Substitutions in an antibody Fv against bacterial glucose-6-phosphate isomerase

The starting design is an antibody Fv modelled against a bacterial glucose-6-phosphate isomerase, with both VH and VL touching the target. All structures and binding effects described here come from computation, and none has been measured.

Target sequence: MASEPKVTDLQKDGKYQPILEGAPQTCGMRSGRVRLEKGETCGEHSTKSHEETLVFLAGSGQALLGEDRKPYEVGEGKVCYIPPHTLHDIKNTGKTPLVYIFCVAPVQEELEDKQ

Starting design: VH: QVQLQQSDAELVKPGASVKISCKASGYFFFVLDDHWAKQKPEQGLEWIGYIDELLEDTKYNEKFKGKATLTADKSSSTAYMQLNSLTSEDSAVYFCKRESNNHWGQGTTLTVSS VL: DIQMTQSPASLSVSVGETVTITCRASENLYGYVAWYQQKQGKSPQLLVYANYKLEDGVPSRFSGSGSGTQYSLKINSLQSEDFGSYYCQHDSRDRETFGGGTRLEIK

This is the structural model for those sequences.
Amino acid sequence: MASEPKVTDLQKDGKYQPILEGAPQTCGMRSGRVRLEKGETCGEHSTKSHEETLVFLAGSGQALLGEDRKPYEVGEGKVCYIPPHTLHDIKNTGKTPLVYIFCVAPVQEELEDKQ
Amino acid sequence: QVQLQQSDAELVKPGASVKISCKASGYFFFVLDDHWAKQKPEQGLEWIGYIDELLEDTKYNEKFKGKATLTADKSSSTAYMQLNSLTSEDSAVYFCKRESNNHWGQGTTLTVSS
Amino acid sequence: DIQMTQSPASLSVSVGETVTITCRASENLYGYVAWYQQKQGKSPQLLVYANYKLEDGVPSRFSGSGSGTQYSLKINSLQSEDFGSYYCQHDSRDRETFGGGTRLEIK
Repeated sequence: MASEPKVTDLQKDGKYQPILEGAPQTCGMRSGRVRLEKGETCGEHSTKSHEETLVFLAGSGQALLGEDRKPYEVGEGKVCYIPPHTLHDIKNTGKTPLVYIFCVAPVQEELEDKQ
Repeated sequence: QVQLQQSDAELVKPGASVKISCKASGYFFFVLDDHWAKQKPEQGLEWIGYIDELLEDTKYNEKFKGKATLTADKSSSTAYMQLNSLTSEDSAVYFCKRESNNHWGQGTTLTVSS
Repeated sequence: DIQMTQSPASLSVSVGETVTITCRASENLYGYVAWYQQKQGKSPQLLVYANYKLEDGVPSRFSGSGSGTQYSLKINSLQSEDFGSYYCQHDSRDRETFGGGTRLEIK
């Protein structure tokens, strides 16, 4: 069972486009394209035992990160890293669609104290 | 506004199985990430586990492995918990909730009677 | 698994009194503690998150504090609508643990 290289076009329409769907297609990485309309949020959740990066392609908004929901400005040209066990939400605070790609990968949970 | 609507109360016999649903509605839910908890009368809350469809990740409290099975249907924005081999110890109110802690379902009462 | 012990299990108090509920953990929680109020027959309602932050709409007579393995919820000048059960919770953002609960009864 082998993963194969691939190149995929991003779709212009739709709220969500799956890109990478984890094993066995990949070694565990998952990815999708999210499109949030004005005022929408992706929904607060955590990375659990994964780490995540977001690559913002268009629009502007806020990433609400951590237990205190601290706001960070995000949008076109920004990249956001979210470590494991981190609560987060993405909110379109702008006037045009906020479009980003997320990529998550499982992390090895061996024997290290949580810091 | 986000709402979690759980299925109706169930009255079942020992040995049966039951499947409780939790439908997310309101604004915008393309990511199912639901936690489940049990509460017996006059007792506290016990965490059962979570299912996260985006991460394709499901985790259980060890106490509930084999008892509970969590699944989800992204197309209907509905999470499910199946409880197997029911006994009177399973009689409780079961809640679904979002990880954010501020969105809970209304609870589903399960009564297992002989 | 993290063990959480909540005390007292029950408390009977008068309106206007100050109440403190304590939650102790078997390991460092790093301030990842929430507190809930639950009225009989209802779902839990979030009061405090991240140890000390009040959820929107929660009266300022509620406050959370603590660090390490010990955390507390304080209710100043108790009101009649404050009776019910209270729970601490730790969410490691991987697993959740609830305290055993405190039933607060008004004399």

Residues are numbered sequentially along each chain, without an antibody numbering scheme, and those with no VH or VL label belong to the target. In CDR-H1, VH Phe28 and Phe30 rest on a largely hydrophobic target patch that includes Tyr16, Val34 and Leu36. VH Asp33, Asp52 and Glu99 form salt bridges with target Lys48, while VL lies along the target loop from Glu67 to Arg69. Each mutant is compared with its parent, the best design up to that point.

The first mutant changes VH Leu55 to Ile and VH Glu56 to Ile, and is predicted to bind more weakly. In CDR-H2, VH Ile55 keeps leucine's contacts with target Lys48, His50 and Val104. VH Ile56 still touches target Arg30 but cannot form glutamate's salt bridge, a plausible cost that the paired change does not isolate.

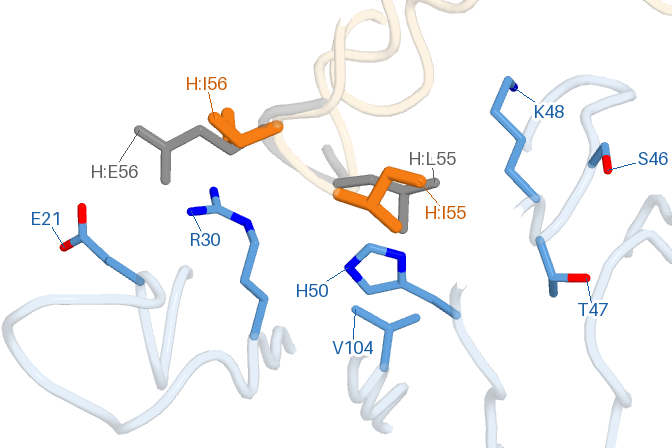
VH Leu55 to Ile and Glu56 to Ile near target Arg30, Lys48, His50 and Val104, with old side chains gray, new ones orange and target residues blue. In every panel, a dashed line is a polar contact in that particular model; a bond that most other predictions lack is treated as absent in the text.

With VH Phe28 to Ile, the modelled interaction gets weaker. The ring lay against target Lys15 and Leu36, whereas isoleucine touches Glu40. Trading a hydrophobic neighbor for an acidic one may account for the loss in this parent.

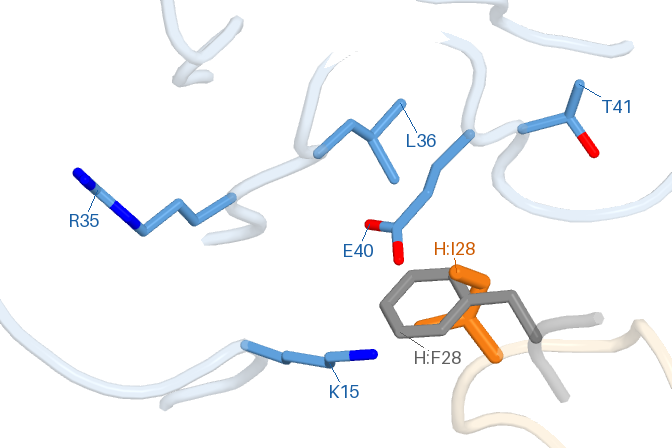
VH Phe28 to Ile with target Lys15, Leu36 and Glu40.

VH Glu99 to Trp, in CDR-H3, is computed to be unfavorable. Glutamate hydrogen-bonded to target Ser46 and paired with Lys48. Tryptophan loses those bonds and lies against target Gly43 and Glu44 as the pose shifts, suggesting that this polar site suits a carboxylate better than a bulky ring.

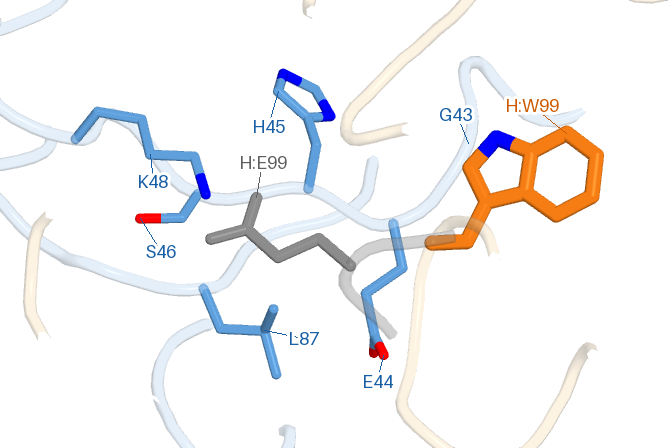
VH Glu99 to Trp beside target Gly43, Glu44, Ser46 and Lys48.

Combining VH Arg98 to His, VH Ser100 to Lys and VL Arg93 to Asn gives a mutant predicted to bind far worse. In the parent, VH Arg98 grazes target Glu44, VH Ser100 rests against it, and VL Arg93 forms a salt bridge with target Glu67. The mutant cannot be placed reliably, so contacts cannot identify the cause.

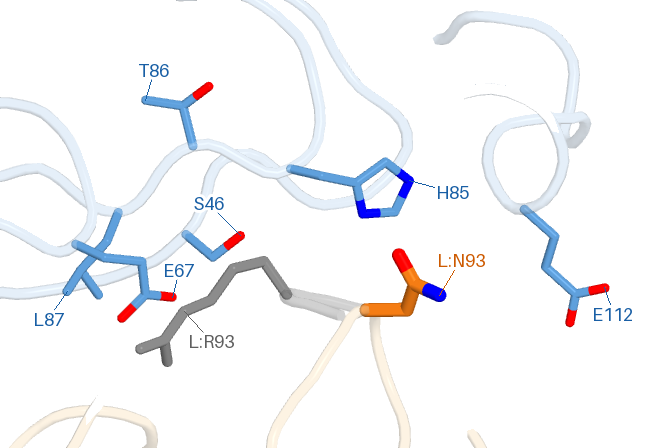
VL Arg93 to Asn with target Ser46, Glu67, His85 and Leu87.

VH Asp57 to Glu together with VL Arg93 to Asn is predicted to bind more tightly. VH Asp57 hardly reached target Lys48, but glutamate, one methylene longer, hydrogen-bonds to target Ser49 and His50. VL Asn93 gives up the Glu67 salt bridge and keeps contact with His85, while removing a positive charge near target Arg69. VL Asp94 gains a hydrogen bond to target Ser46 as VH Glu99 loses its own. Either substitution could supply the gain, and both pass into the new parent.

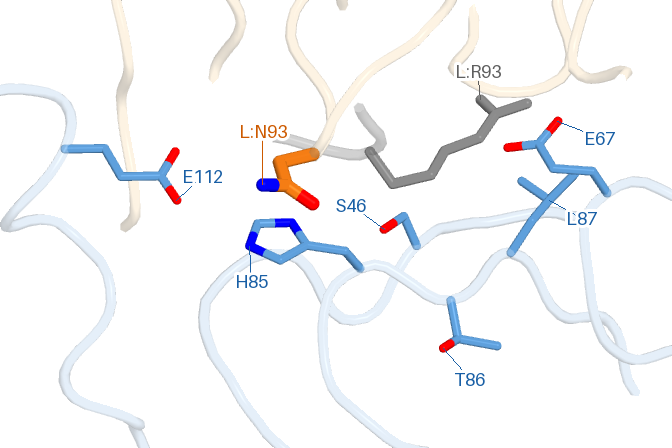
VL Arg93 to Asn near target Ser46, Glu67 and His85.

VH Phe28 to Tyr with VH Leu54 to Trp leaves predicted binding about the same. VH Tyr28 loses steady contact with the hydrophobic patch. VH Trp54 preserves the backbone hydrogen bond to target Arg30 and the contact with Phe102, and also reaches Val104. The effects may cancel or may both be small, and the parent stays.

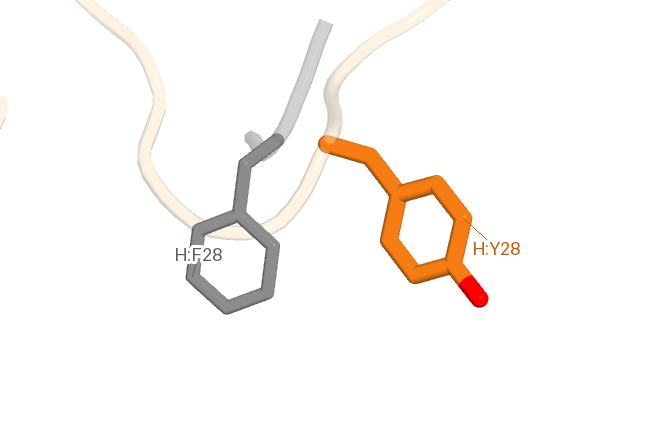
VH Phe28 to Tyr, with the old binder laid onto the new pose and no target residue close enough to draw.

The modelled interaction gets much weaker with VH Leu55 to Phe and VH Ser100 to Asn. The larger VH Phe55 adds contacts with target His45 and Thr47, but the pose shifts and VH Glu57 loses its hydrogen bonds to Ser49. VH Asn100 touches target Gly43, where serine had touched Glu44 and made a backbone hydrogen bond to Arg69. The extra bulk may displace useful polar contacts.

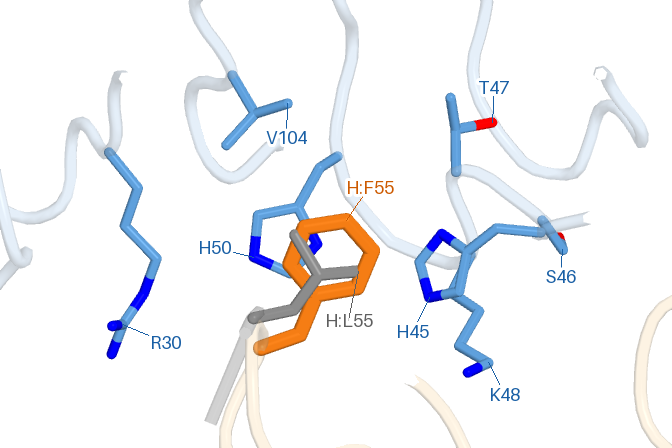
VH Leu55 to Phe among target His45, Thr47, Lys48, His50 and Val104.

In CDR-L3, VL Asn93 to Ser with VL Arg95 to Leu is far inferior by the score. Where asparagine simply touched target His85, serine forms hydrogen bonds involving Ser46, Glu67 and His85. Neither residue at VL position 95 touches the target steadily, so the contacts do not explain this result.

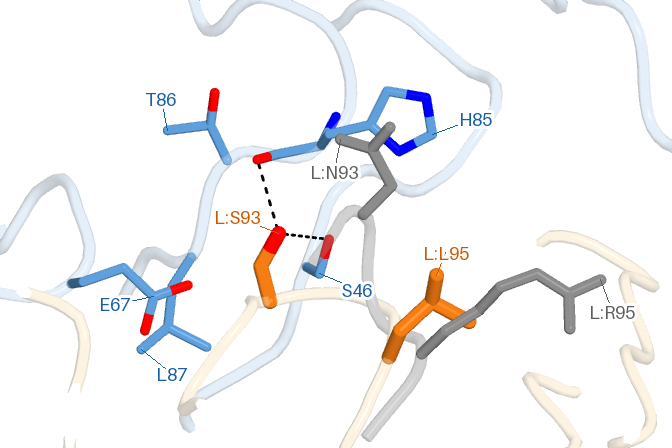
VL Asn93 to Ser and Arg95 to Leu near target Ser46, Glu67 and His85, with the old binder laid onto the new pose.

A mutant carrying VH Phe30 to Leu, VH Glu57 to Arg and VH Ser100 to Lys is predicted to bind much more weakly. No reliable pose emerges. It removes a ring that lay against target Tyr16, Val34 and Phe102, and reverses the charge beside Ser49 and His50. VH Lys100 also appeared in the earlier mutant that could not be placed, which makes it suspect without proving it responsible.

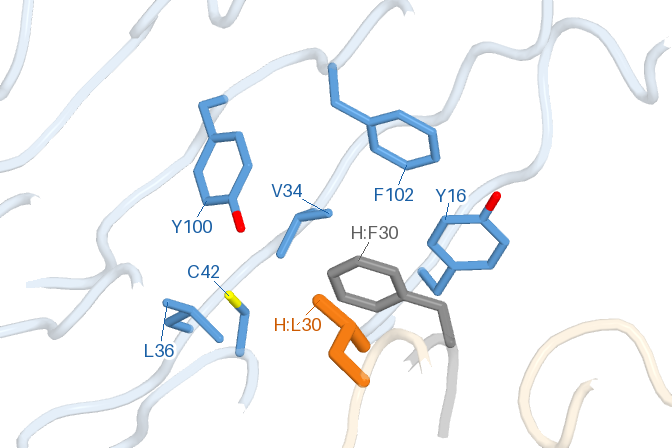
VH Phe30 to Leu with target Tyr16, Val34 and Phe102.

VH Glu99 to Asp is computed to be favorable. In this parent, glutamate touches target His45, Ser46 and Leu87 without its original polar bonds. Aspartate stays against His45 and restores both the hydrogen bond to the Ser46 backbone and the salt bridge with Lys48. The shorter side chain appears to position the same charge better, and it is carried forward.

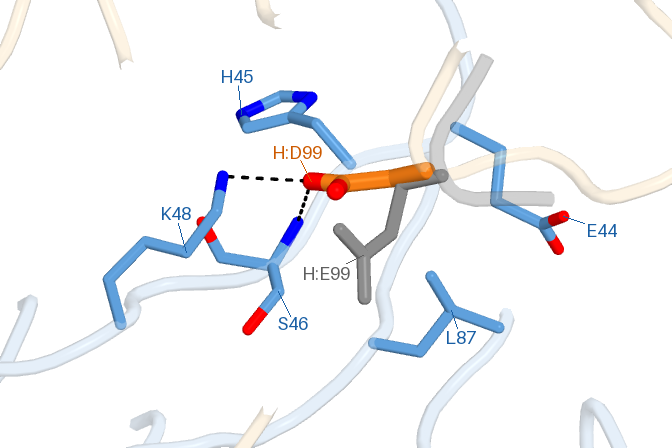
VH Glu99 to Asp beside target His45, Ser46 and Lys48.

Together, VH Phe29 to Tyr, VH Leu55 to Tyr and VL Tyr49 to Leu are predicted to bind far worse. VH Tyr29 adds a hydrogen bond to the target Tyr16 backbone but leaves Val34, and VH Tyr55 bonds to target His45 and Glu52. In the framework, VL Leu49 loses tyrosine's contact with target Arg69. The pose shifts, again with a ring at VH position 55, and the new bonds apparently fail to repay the lost packing.

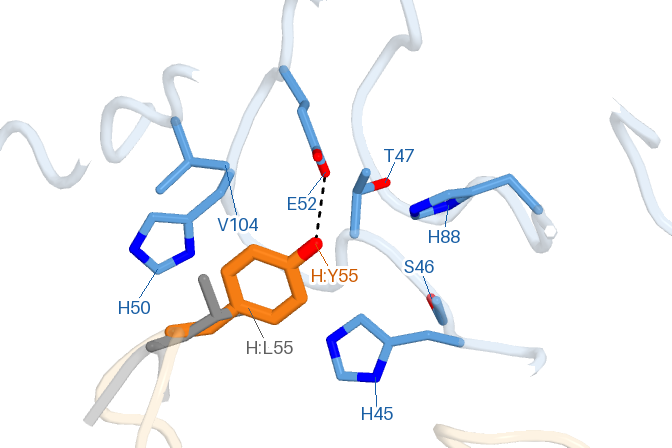
VH Leu55 to Tyr among target His45, Thr47, His50, Glu52 and Val104.

The set of VH Phe28 to His, VH Leu54 to Tyr and VL Asp94 to Glu is computed to be strongly unfavorable. VH His28 no longer holds the hydrophobic patch, while VH Tyr54 extends to target His45 and hydrogen-bonds to Glu52. VL Glu94 retains aspartate's bonds to target Ser46 and His85. The pose moves and VH Asp99 loses its salt bridge with Lys48, which may contribute to the drop.

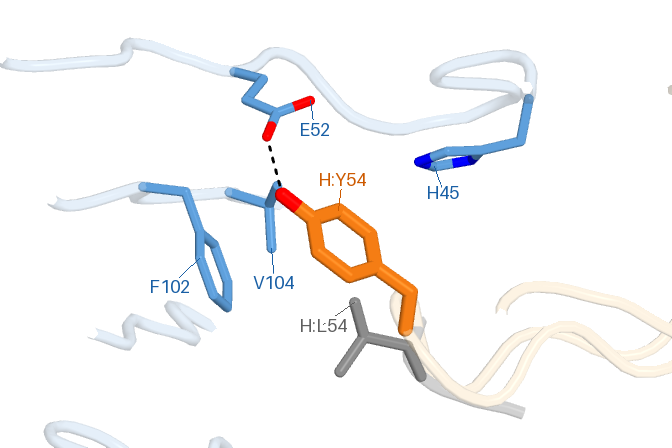
VH Leu54 to Tyr with target His45, Glu52, Phe102 and Val104.

Tried on the current parent, VH Phe28 to Ile is about level by the score and is not kept. Isoleucine again moves to target Glu40, this time leaving Lys15, Val34, Leu36 and Cys42, while VH Asp52 gains packing against Lys48. The ring's value seems to depend on the rest of the interface.

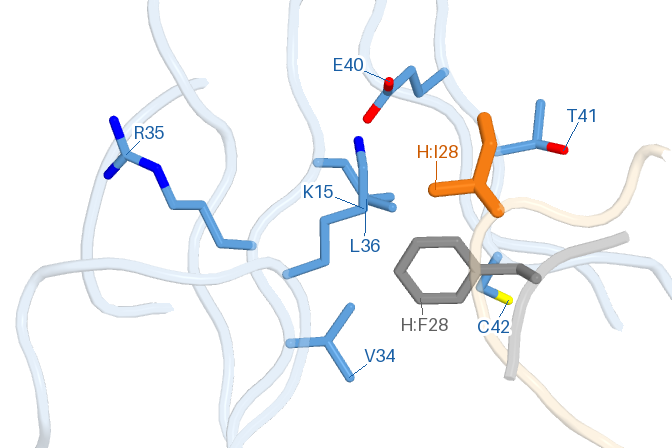
VH Phe28 to Ile near target Lys15, Val34, Leu36, Glu40 and Cys42.

With VH Lys59 to Tyr in CDR-H2, the Fv is predicted to bind much more weakly. Lysine touched Asp113 in the target's acidic tail, whereas tyrosine finds no steady partner, and VH Glu57 loses part of its hold on Ser49. A positive charge may suit this edge, although the lysine formed no salt bridge.

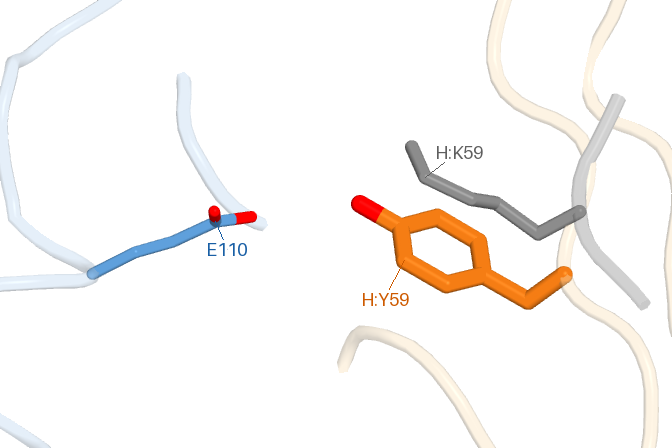
VH Lys59 to Tyr near target Glu110, with the old binder laid onto the new pose.

VH Asp52 to Pro is far inferior by the score. It yields no dependable pose. Proline removes the carboxylate paired with target Lys48 and also constrains the CDR-H2 backbone, and either effect could be responsible.

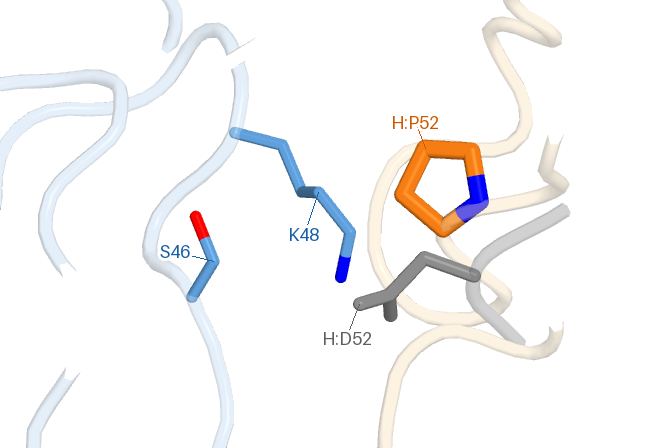
VH Asp52 to Pro near target Ser46 and Lys48, with the mutant laid onto the parent's pose.

The modelled interaction gets stronger with VH Val31 to Ile, VL Tyr32 to Ile and VL Asp91 to Arg. VH Ile31 settles against target His45, which valine only brushed, and VL Ile32 keeps tyrosine's contact with Glu67. VL Asp91 had placed a negative charge near Glu67, whereas arginine forms a salt bridge with it and touches Leu87. VL Glu55 also gains a salt bridge with target Arg69. The charge reversal is an appealing explanation, though it is not tested alone, and all three substitutions enter the parent.

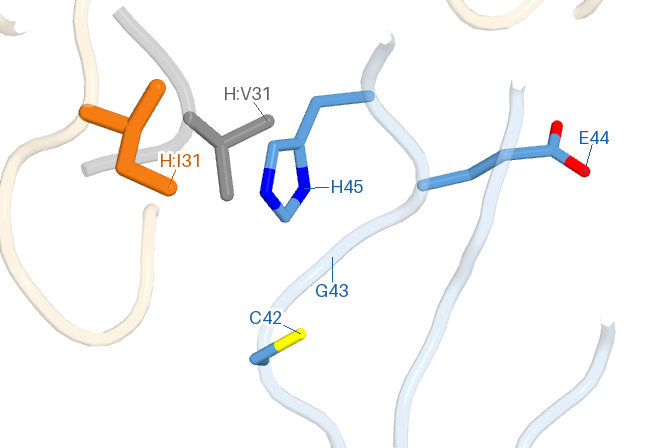
VH Val31 to Ile beside target Cys42, Gly43, Glu44 and His45.

VH Tyr50 to Phe, in CDR-H2, makes little difference to predicted binding. Both rings lie against target Lys48, so the hydroxyl seems dispensable. The parent keeps tyrosine.

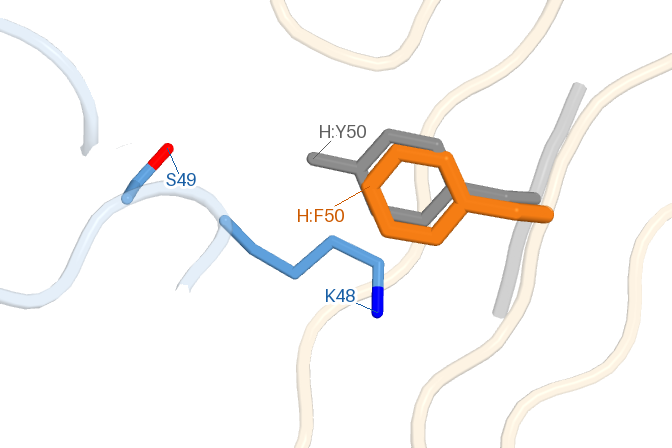
VH Tyr50 to Phe with target Lys48 and Ser49.

VH Tyr50 to Arg with VL Arg95 to Leu is predicted to bind far worse. VH Arg50 still touches target Lys48 but brings a like charge to it, and VL Leu95 loses the salt bridge that arginine now makes with target Glu112. That bridge may be only part of the explanation, since the earlier VL Leu95 mutant fared poorly when there was none to lose.

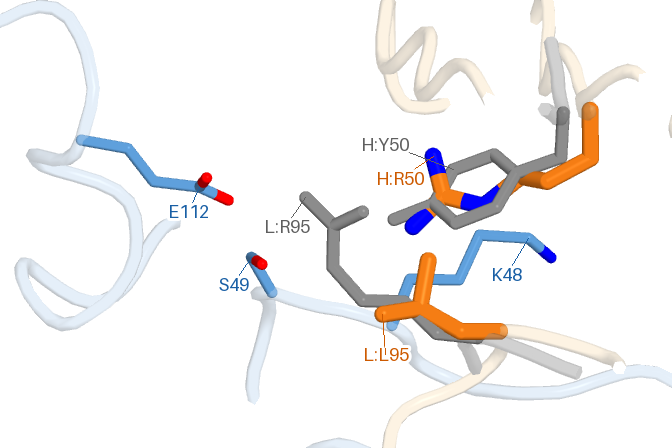
VH Tyr50 to Arg and VL Arg95 to Leu with target Lys48, Ser49 and Glu112.

The best design overall carries VH Val31 to Ile, Asp57 to Glu and Glu99 to Asp, plus VL Tyr32 to Ile, Asp91 to Arg and Arg93 to Asn. It is predicted to bind far better than the start, with a confidently modelled interface.

Final design: VH: QVQLQQSDAELVKPGASVKISCKASGYFFFILDDHWAKQKPEQGLEWIGYIDELLEETKYNEKFKGKATLTADKSSSTAYMQLNSLTSEDSAVYFCKRDSNNHWGQGTTLTVSS VL: DIQMTQSPASLSVSVGETVTITCRASENLYGIVAWYQQKQGKSPQLLVYANYKLEDGVPSRFSGSGSGTQYSLKINSLQSEDFGSYYCQHRSNDRETFGGGTRLEIK

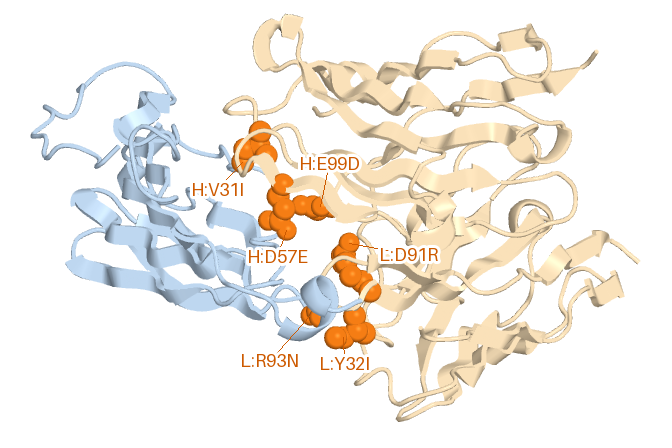
The whole final complex, with the target pale blue, the binder pale orange and side chains that differ from the start as orange spheres.

The predictions favor a binder that surrounds target Lys48 with acidic and aromatic side chains: aspartates at VH positions 52 and 99, and tyrosine or phenylalanine at VH position 50. Of these, VH Asp99 is the one gain shown by a single substitution. Nearby, the favored design uses VH Glu57 to hydrogen-bond to target Ser49 and His50, and VL Asp94 to do so with Ser46 and His85. Around the edges it matches charges, with VH Glu56 at target Arg30, VL Arg91 at Glu67, VL Glu55 at Arg69 and VL Arg95 at Glu112. Hydrophobic packing comes from CDR-H1 and from VH Leu54 and Leu55, with phenylalanine the safest choice at VH position 28, though not always essential.

The predictions argue against tryptophan at VH position 99, proline at VH position 52 and tyrosine in place of VH Lys59. On the less direct evidence of combined substitutions, they also disfavor rings at VH position 55, larger residues at VH position 100, a positive charge beside target Lys48 and leucine in place of VL Arg95. Added contacts are a poor guide on this target when they come with a shifted pose and the loss of existing polar bonds.